Side-chain swaps in a minibinder against an allophanate hydrolase C-terminal domain-containing protein

The target is an allophanate hydrolase C-terminal domain-containing protein from Mycobacteriaceae, possibly a single domain of it. The binder has 64 residues and two helices.

Target sequence: MSEDLELVVFGAHLRGGPLSHELTDLGARWAGEITTVPRYRMSVLPTDPPKPAVTRVPDGAAGASIMGHRWLLSPRLLGLFLAALPAPMQLGKVEFDDGTWRTGFSCDASADTGPDISHYGSWPAAVAARAV

Starting binder: PLRVRDLSPEERARKWRQMQRADRAFYRRLRRALAAGGGRVDEALMRRIVTDFYEEEDDILYYP

Folding the sequences together gives this model.
């Protein structure tokens, strides 16, 4: 019986990213790459360091598919992770191209006020293109 | 992982709205608990809040 919960991340907490140690130090286990259905928008939050906002677009609006990483960690450790993170980061359901809804780590739609970087498809691609 | 491909479009829309309400309730509870701690993290409370949130999402998707 697994005690682990799954968290999907899209930005600094991707494996190899600048904040992935916040998860690995808690004993999180990387469980693979996953991609959203083409119903999402990615934009830049003005945080330090910058982070993506990944939000679902309204019905009928054009969206993009965004790459994320799956992490597994216990409820206790996820609670500690969330307690240490500053606003406006949130958890919510995200729809993925494998026909599932999983819990994603991003922000509230009201924080989605920065530059649109959806066409890069992933945070690392946007960083590599010097869009962030 | 929750499998939404087996739901009708109507059921998916209803469950998505329920999930959005659950997300908002979760964040109110989380922020209240953090504020009440005054700089201290109550680990048992955080674990319970997170567990309740994931259980509610499962209940929304897998039960009518």
């Amino acid at each position: 019986m697994s005690e682990d919960l799954e968290l999907v991340v899209f930005g600094a907490h991707l494996r190899g990213g600048p904040l992935s140690h916040e998860l690995t130090d808690l004993g999180a286990r990387w469980a693979g790459e996953i991609t959203t259905v083409p119903r999402y928008r990615m934009s830049v939050l003005p945080t330090d360091p910058p982070k993506p906002a990944v939000t679902r677009v309204p019905d009928g609006a054009a969206g993009a598919s965004i790459m994320g990483h799956r992490w597994l960690l216990s409820p206790r450790l996820l609670g500690l992770f969330l307690a240490a993170l500053p606003a406006p980061m949130q958890l919510g359901k995200v729809e993925f191209d494998d026909g599932t809804w999983r819990t994603g780590f991003s922000c509230d739609a009201s924080a989605d006020t920065g530059p649109d970087i959806s066409h890069y498809g992933s945070w690392p691609a946007a960083v590599a293109a010097r869009a962030v | 992982p929750l499998r939404v491909r087996d739901l009708s479009p109507e059921e998916r829309a209803r469950k998505w709205r329920q999930m959005q309400r659950a997300d908002r309730a979760f964040y109110r509870r989380l922020r209240r608990a953090l504020a009440a701690g005054g700089g201290r993290v109550d680990e048992a409370l955080m674990r319970r809040i997170v567990t309740d949130f994931y259980e509610e999402e499962d209940d929304i998707l897998y039960y009518p």

The site spans a target helix (Pro75 to Ala83) and neighboring strands, which carry Leu5, Gln90 to Glu95 and Gly99 to Thr103. All structures and effects described here are predictions from a structural model and remain unverified by experiment. Each round alters the incumbent, the best design so far, and swaps always refer to binder residues.

Round 1. R3S replaces an arginine that grazes target Gly99 and Thr100, and E43K a glutamate that forms a salt bridge with target Arg76 and touches Leu80. Once they are made, the predicted interaction is severely undermined. The model finds no reliable pose. Lysine plausibly turns attraction to Arg76 into repulsion, although R3S may contribute.

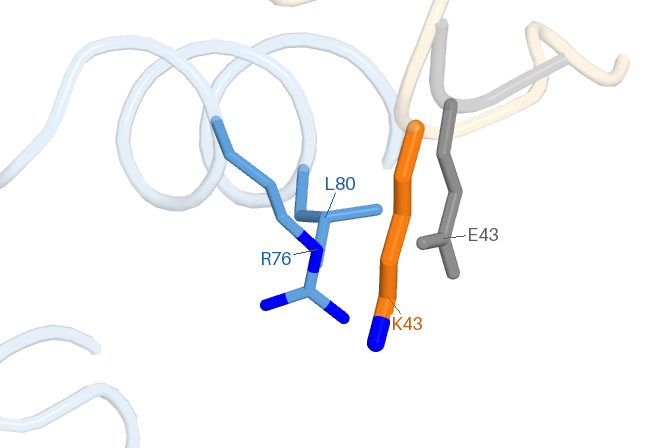
E43K near target Arg76 and Leu80, overlaid on the earlier pose, with the old side chain gray, the new one orange and target residues blue. These views use one predicted model apiece and draw its polar contacts as dashes; the text goes by what most predictions agree on, which may be fewer bonds.

Round 2. R12W changes a residue that brushes target Trp101, and Y27W one that rests on target Gln90. This binder is predicted to bind far more weakly than the incumbent. Its placement is uncertain, and either bulky indole may be hard to accommodate.

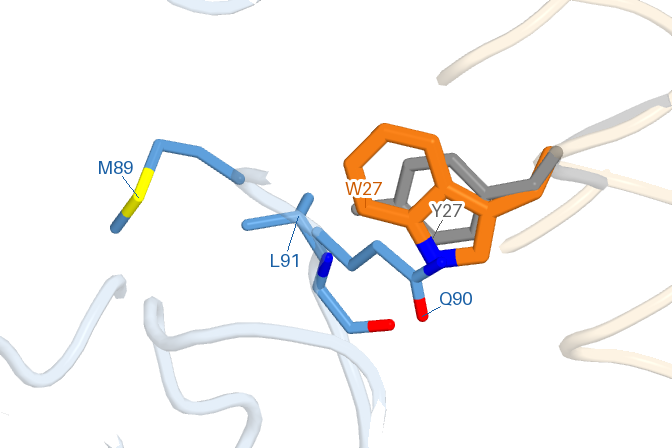
Y27W near target Met89, Gln90 and Leu91, overlaid on the earlier pose.

Round 3. Carrying R5K, beside target Gly99, and F26Y, against target Leu91, the binder is probably much weaker. No dependable complex emerges. Both swaps are conservative, but the added hydroxyl may suit a leucine neighbor poorly.

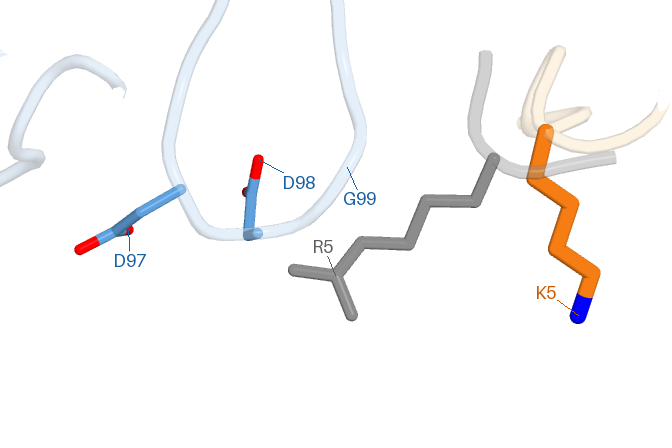
R5K with target Asp97, Asp98 and Gly99.

Round 4. L2S alters a residue whose backbone hydrogen-bonds to that of target Trp101, R5K recurs beside target Gly99, and M46N replaces a methionine lying on target Gly79 and Ala83. With these made, the modelled interaction is greatly undermined. The pose is unresolved. Shorter, polar asparagine probably covers this nonpolar helix face badly, though its effect is not isolated.

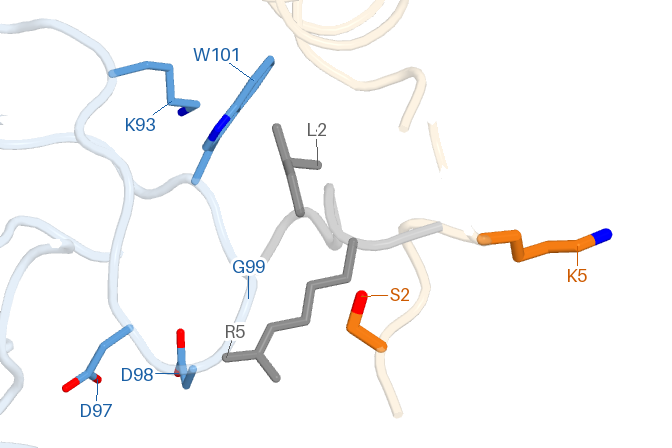
L2S and R5K near target Gly99 and Trp101, overlaid on the earlier pose.

Round 5. L2M and R12I change the residue backbone-paired with target Trp101 and the arginine that skims it. The variant is expected to bind far more weakly. It has no trustworthy placement, and the original contacts do not explain why.

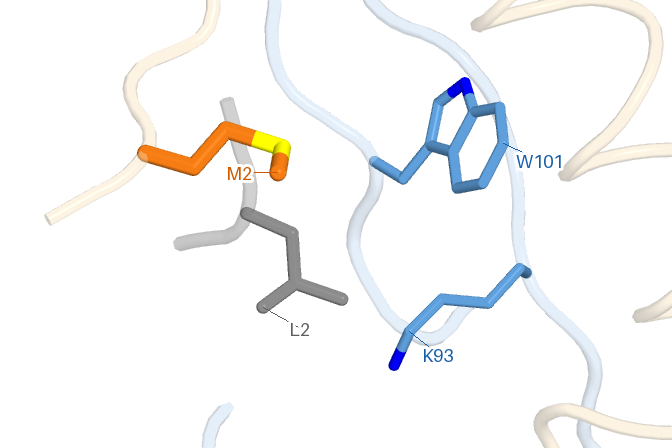
L2M near target Lys93 and Trp101, overlaid on the earlier pose.

Round 6. Carrying R5T, next to target Gly99, and E43K, at the salt bridge to target Arg76, the binder is probably much weaker. Again the model cannot place it. The swap shared with round 1 strengthens the case for charge repulsion without proving it.

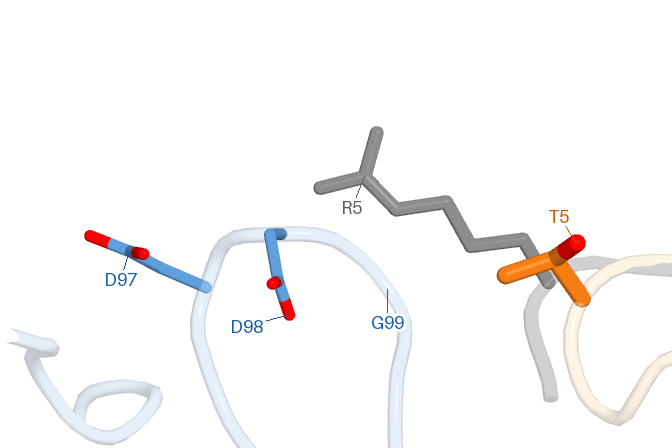
R5T near target Asp97, Asp98 and Gly99, overlaid on the earlier pose.

Round 7. R5Y, R31I and R47W replace arginines that respectively touch target Gly99, make no stable contact, and lie against target Pro75 and Arg76. After these swaps, the predicted interaction is severely undermined. No clear pose remains, so the loss cannot be traced to one position.

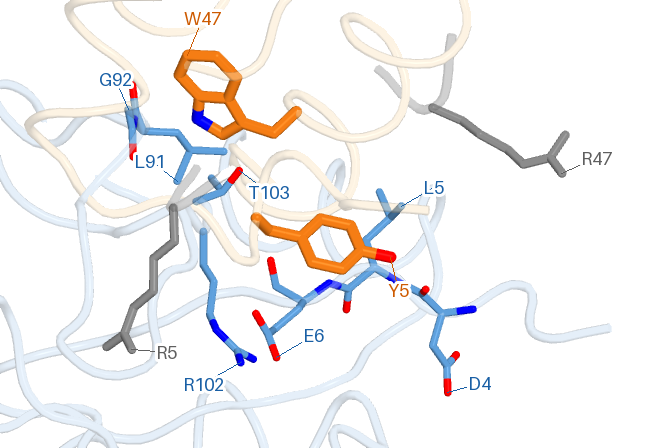
R5Y and R47W, overlaid on the earlier pose, with target residues including Leu5, Glu6 and Thr103.

Round 8. Y27Q replaces the tyrosine on target Gln90, L30F a leucine without a steady partner, and F53Y a phenylalanine that grazes target Thr103. This binder is predicted to bind far more strongly and becomes the incumbent. Gln27 keeps the Gln90 contact, Phe30 reaches target Leu82 and Ala83, and Tyr53 meets target Leu91. Added burial of nonpolar surface is a likely reason, but the swaps share the credit.

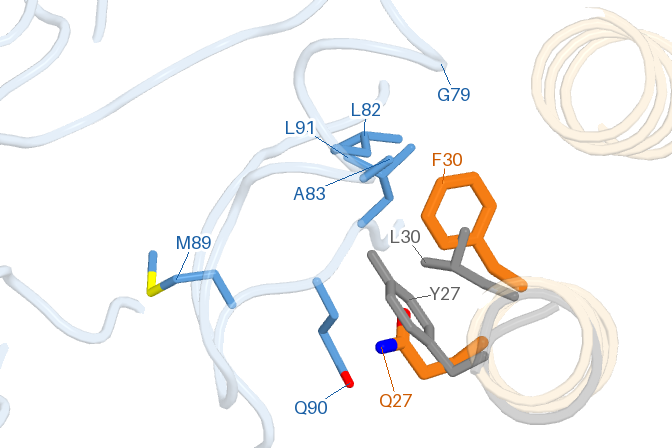
Y27Q and L30F with target Leu82, Ala83, Gln90 and Leu91.

Round 9. Carrying Q27R, at target Gln90, and R47M, at target Pro75 and Arg76, the binder is probably much weaker than the new incumbent. Both new side chains keep the same partners, so the contacts leave the drop unexplained.

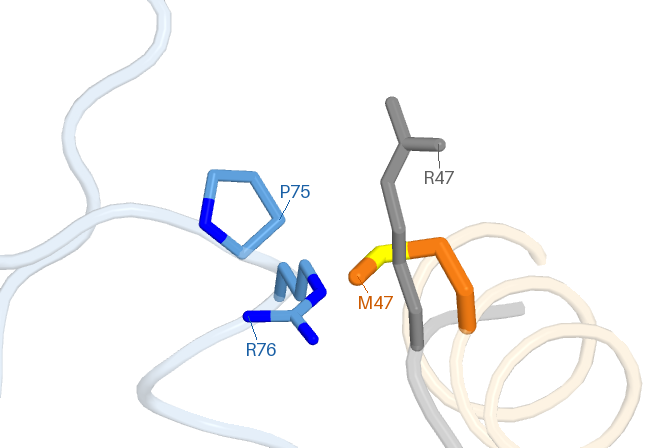
R47M with target Pro75 and Arg76.

Round 10. F30L removes the ring on target Leu82 and Ala83, and R47W the arginine on Pro75 and Arg76. Y54L replaces a tyrosine that contacts target Leu5, Leu78 and Thr103 and hydrogen-bonds to the Glu6 backbone. Once they are made, the computed interaction is greatly undermined. Leu30 touches target Gly79 instead, Trp47 moves to target Glu3, and Leu54 meets target Met1 and Leu5. Binder Asp23 and Met46 also lose target Gly92 and Gly79, respectively. Leucine lacks the rings' reach and the tyrosine hydroxyl, which may loosen the fit.

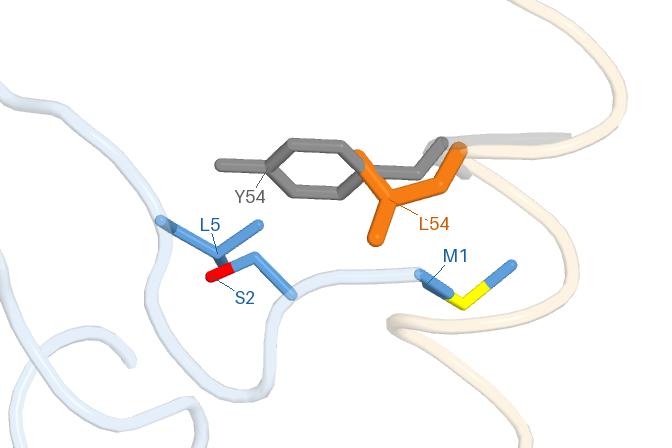
Y54L with target Met1, Ser2 and Leu5, the old binder overlaid on the new pose.

Round 11. Q27L replaces the glutamine on target Gln90, and E57L a glutamate salt-bridged to target Lys93. The variant is expected to bind far more weakly. The pose shifts: Leu27 meets target Met89, Leu57 only skims Lys93 and Thr103, and binder Val4 loses its backbone bond to target Gly99. Binder Arg12 also nears the like-charged target Arg56. The polar side chains probably help hold the binder in register.

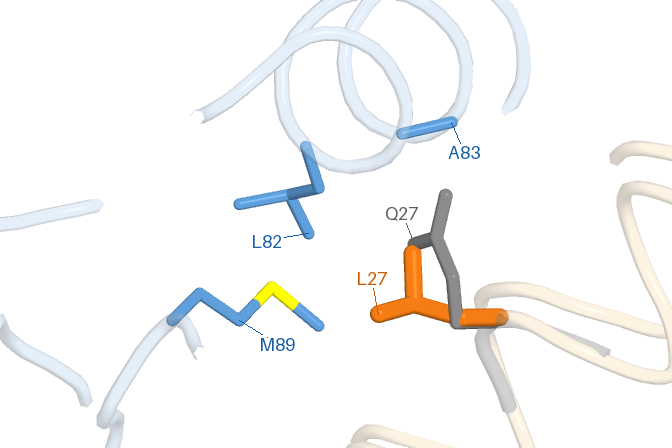
Q27L with target Leu82, Ala83 and Met89, the old binder overlaid on the new pose.

Round 12. R12E alters the arginine grazing target Trp101, and Q27R the glutamine on Gln90. D23E lengthens an aspartate that touches target Gly92 and hydrogen-bonds to the Lys93 backbone. Carrying them, the binder is probably much weaker. Its pose is undetermined, and longer side chains may not fit so close to the strand.

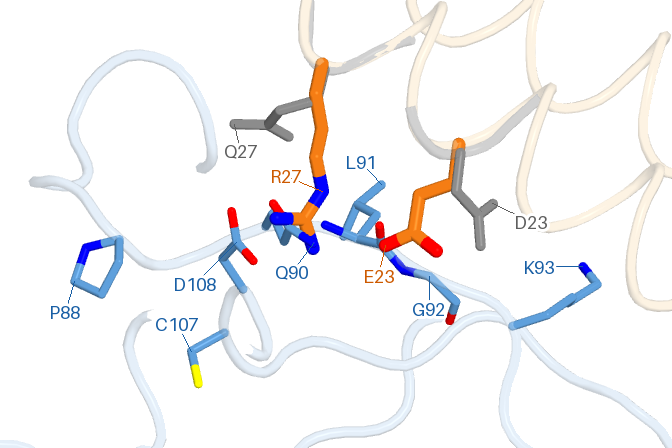
Q27R and D23E near target Gln90 to Lys93, overlaid on the earlier pose.

Round 13. V4A trims a valine that contacts target Trp101 and pairs with the Gly99 backbone. M46F changes the methionine on target Gly79 and Ala83, and Y54G deletes the ring amid target Leu5, Leu78 and Thr103. With these made, the predicted interaction is severely undermined. No credible complex forms. Glycine probably leaves a cavity and destabilizes the helix, though the other swaps may matter too.

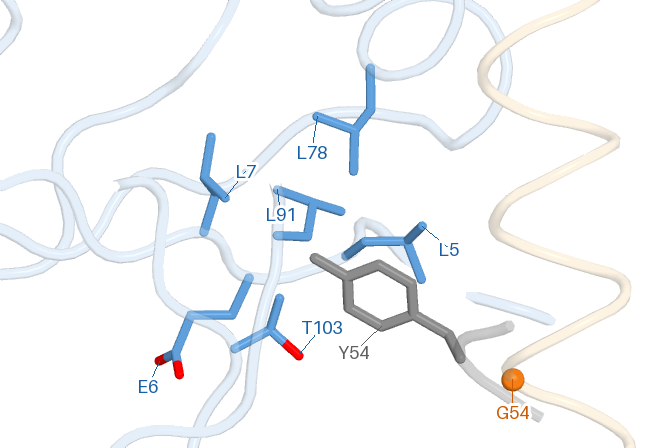
Y54G near target Leu5, Glu6, Leu78 and Thr103, overlaid on the earlier pose.

Round 14. R5K changes an arginine now only brushing target Asp98 and Gly99, and Y53Q the tyrosine on target Leu91. This binder is predicted to bind far more weakly. The model cannot settle on a pose. Losing aromatic cover over Leu91 is plausible, but R5K also appears in earlier large drops.

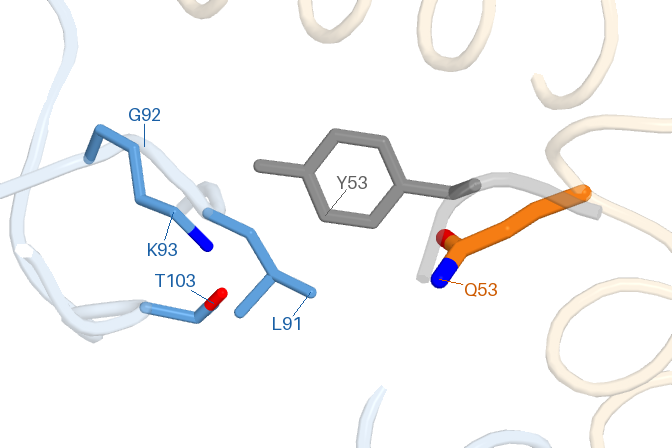
Y53Q near target Leu91, Lys93 and Thr103, overlaid on the earlier pose.

Round 15. L2P replaces a leucine that now just grazes target Gly99 and Thr100, and R47E reverses the charge against target Pro75 and Arg76. Carrying both, the binder is probably stronger, and it becomes the incumbent. Both positions keep their partners, and binder Arg5 settles against Gly99. Glutamate likely complements Arg76, although no salt bridge appears between them, and proline may stiffen the loop. Neither effect is isolated.

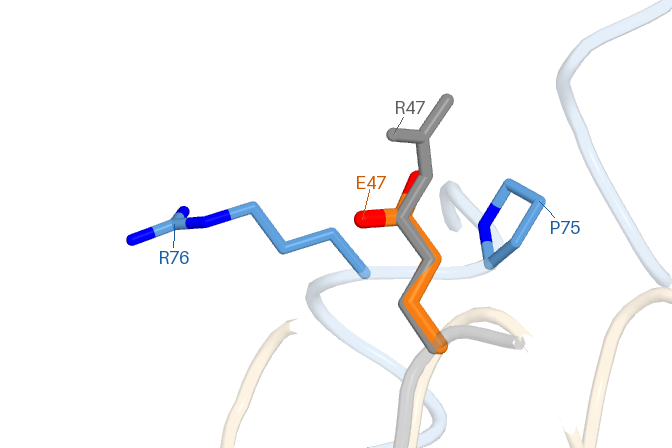
R47E with target Pro75 and Arg76.

Round 16. M19F changes the methionine on target Lys93 and Trp101, E43P the glutamate paired with target Arg76, and Y63S a tyrosine without stable contacts. Once they are made, the predicted interaction is roughly preserved, and the incumbent stays. Phe19 keeps both partners, Pro43 retains target Leu80, and Ser63 remains free. Binder Glu47 takes over the Arg76 salt bridge and binder Arg12 gains one with target Glu95. These gains may offset the hydrogen bonds that binder Asp23 and Gln27 lose to the target backbone.

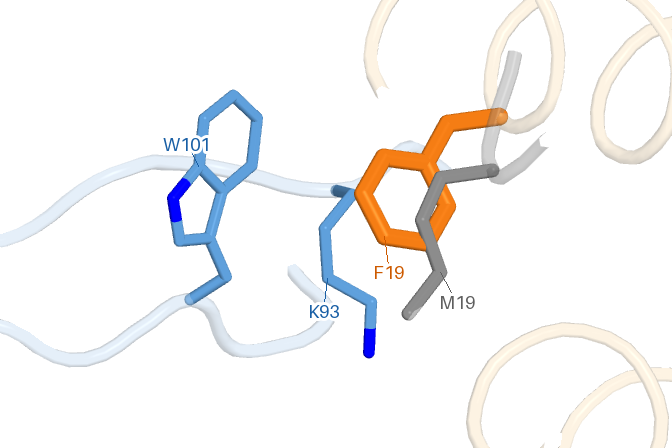
M19F with target Lys93 and Trp101.

Round 17. P2A alters the proline skimming target Gly99 and Thr100, and V50W the valine on Leu78. E57Y removes the salt bridge to target Lys93 and a hydrogen bond to Thr103. The variant is expected to bind far more weakly. It cannot be placed reliably, perhaps through crowding at Leu78 and the lost charge pair.

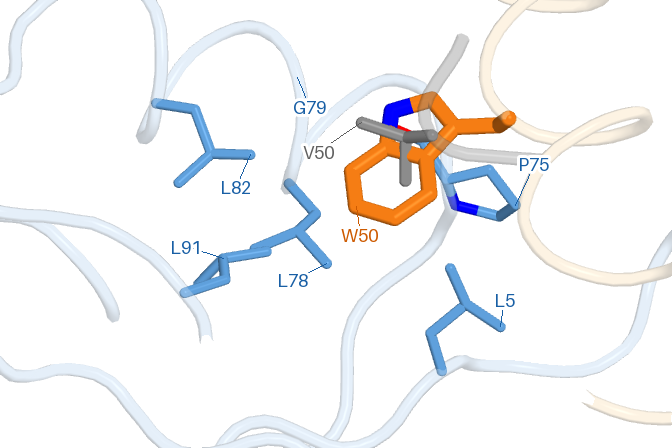
V50W with target Pro75, Leu78, Gly79 and Leu82.

Round 18. R5H replaces an arginine that touches target Gly99 and hydrogen-bonds to the Asp97 backbone. W16Y shrinks the ring on target Arg56, Lys93 and Trp101, and V50F enlarges the residue on Leu78. Carrying these, the binder is probably weaker. His5 only brushes Gly99, Tyr16 loses Lys93, and Phe50 spreads across target Pro75, Leu78, Gly79 and Leu82. Binder Asp23 and Gln27 lose their bonds to the target backbone, suggesting that extra bulk pushes the first helix off the strand.

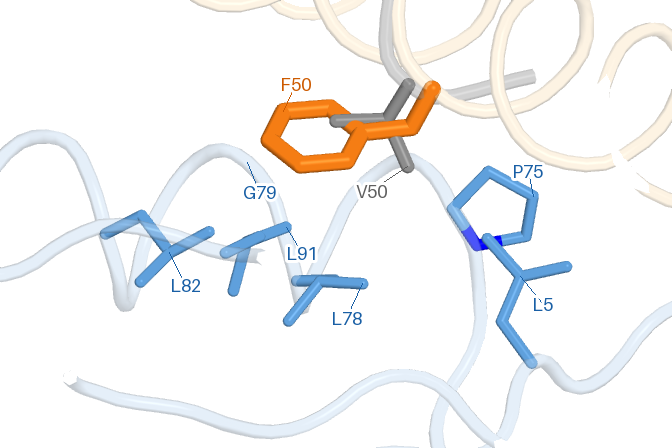
V50F with target Pro75, Leu78, Gly79 and Leu82.

The best design is that of round 15, which carries L2P, Y27Q, L30F, R47E and F53Y. Its modelled interface is confident, and it is predicted to bind far more strongly than the starting design.

Final binder: PPRVRDLSPEERARKWRQMQRADRAFQRRFRRALAAGGGRVDEALMERIVTDYYEEEDDILYYP

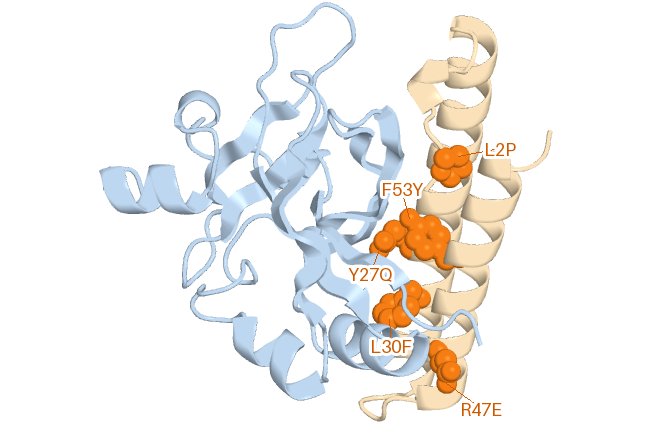
The final complex, with the target pale blue, the binder pale orange and the side chains that differ from the start as orange spheres.

The predictions favor nonpolar cover of the target helix and nearby leucines: binder Phe30 on Leu82 and Ala83, Met46 on Gly79, a compact Val50 on Leu78, Phe26 on Leu91, and Tyr54 among Leu5, Leu78 and Thr103. An aromatic residue at binder position 53 also appears preferable, although its Leu91 contact comes and goes. Target Trp101 draws a hydrophobic cluster of binder Val4, Trp16, Met19 and Leu61, with phenylalanine apparently tolerated at 19.

Polar groups appear to set the register. Binder Asp23 and Gln27 hydrogen-bond to the backbone of target Lys93 and Leu91, while binder Arg3, Val4 and Arg5 engage the backbone from target Asp97 to Gly99. The target's positive charges favor acidic partners: binder Glu57 for Lys93, and glutamate at 43 or 47 for Arg76.

The predictions disfavor lysine at binder position 43, large rings at 50, smaller side chains at 30, 53 or 54, and replacement of Arg5, Gln27 or Glu57. Because every round combines swaps, each of these preferences remains an inference.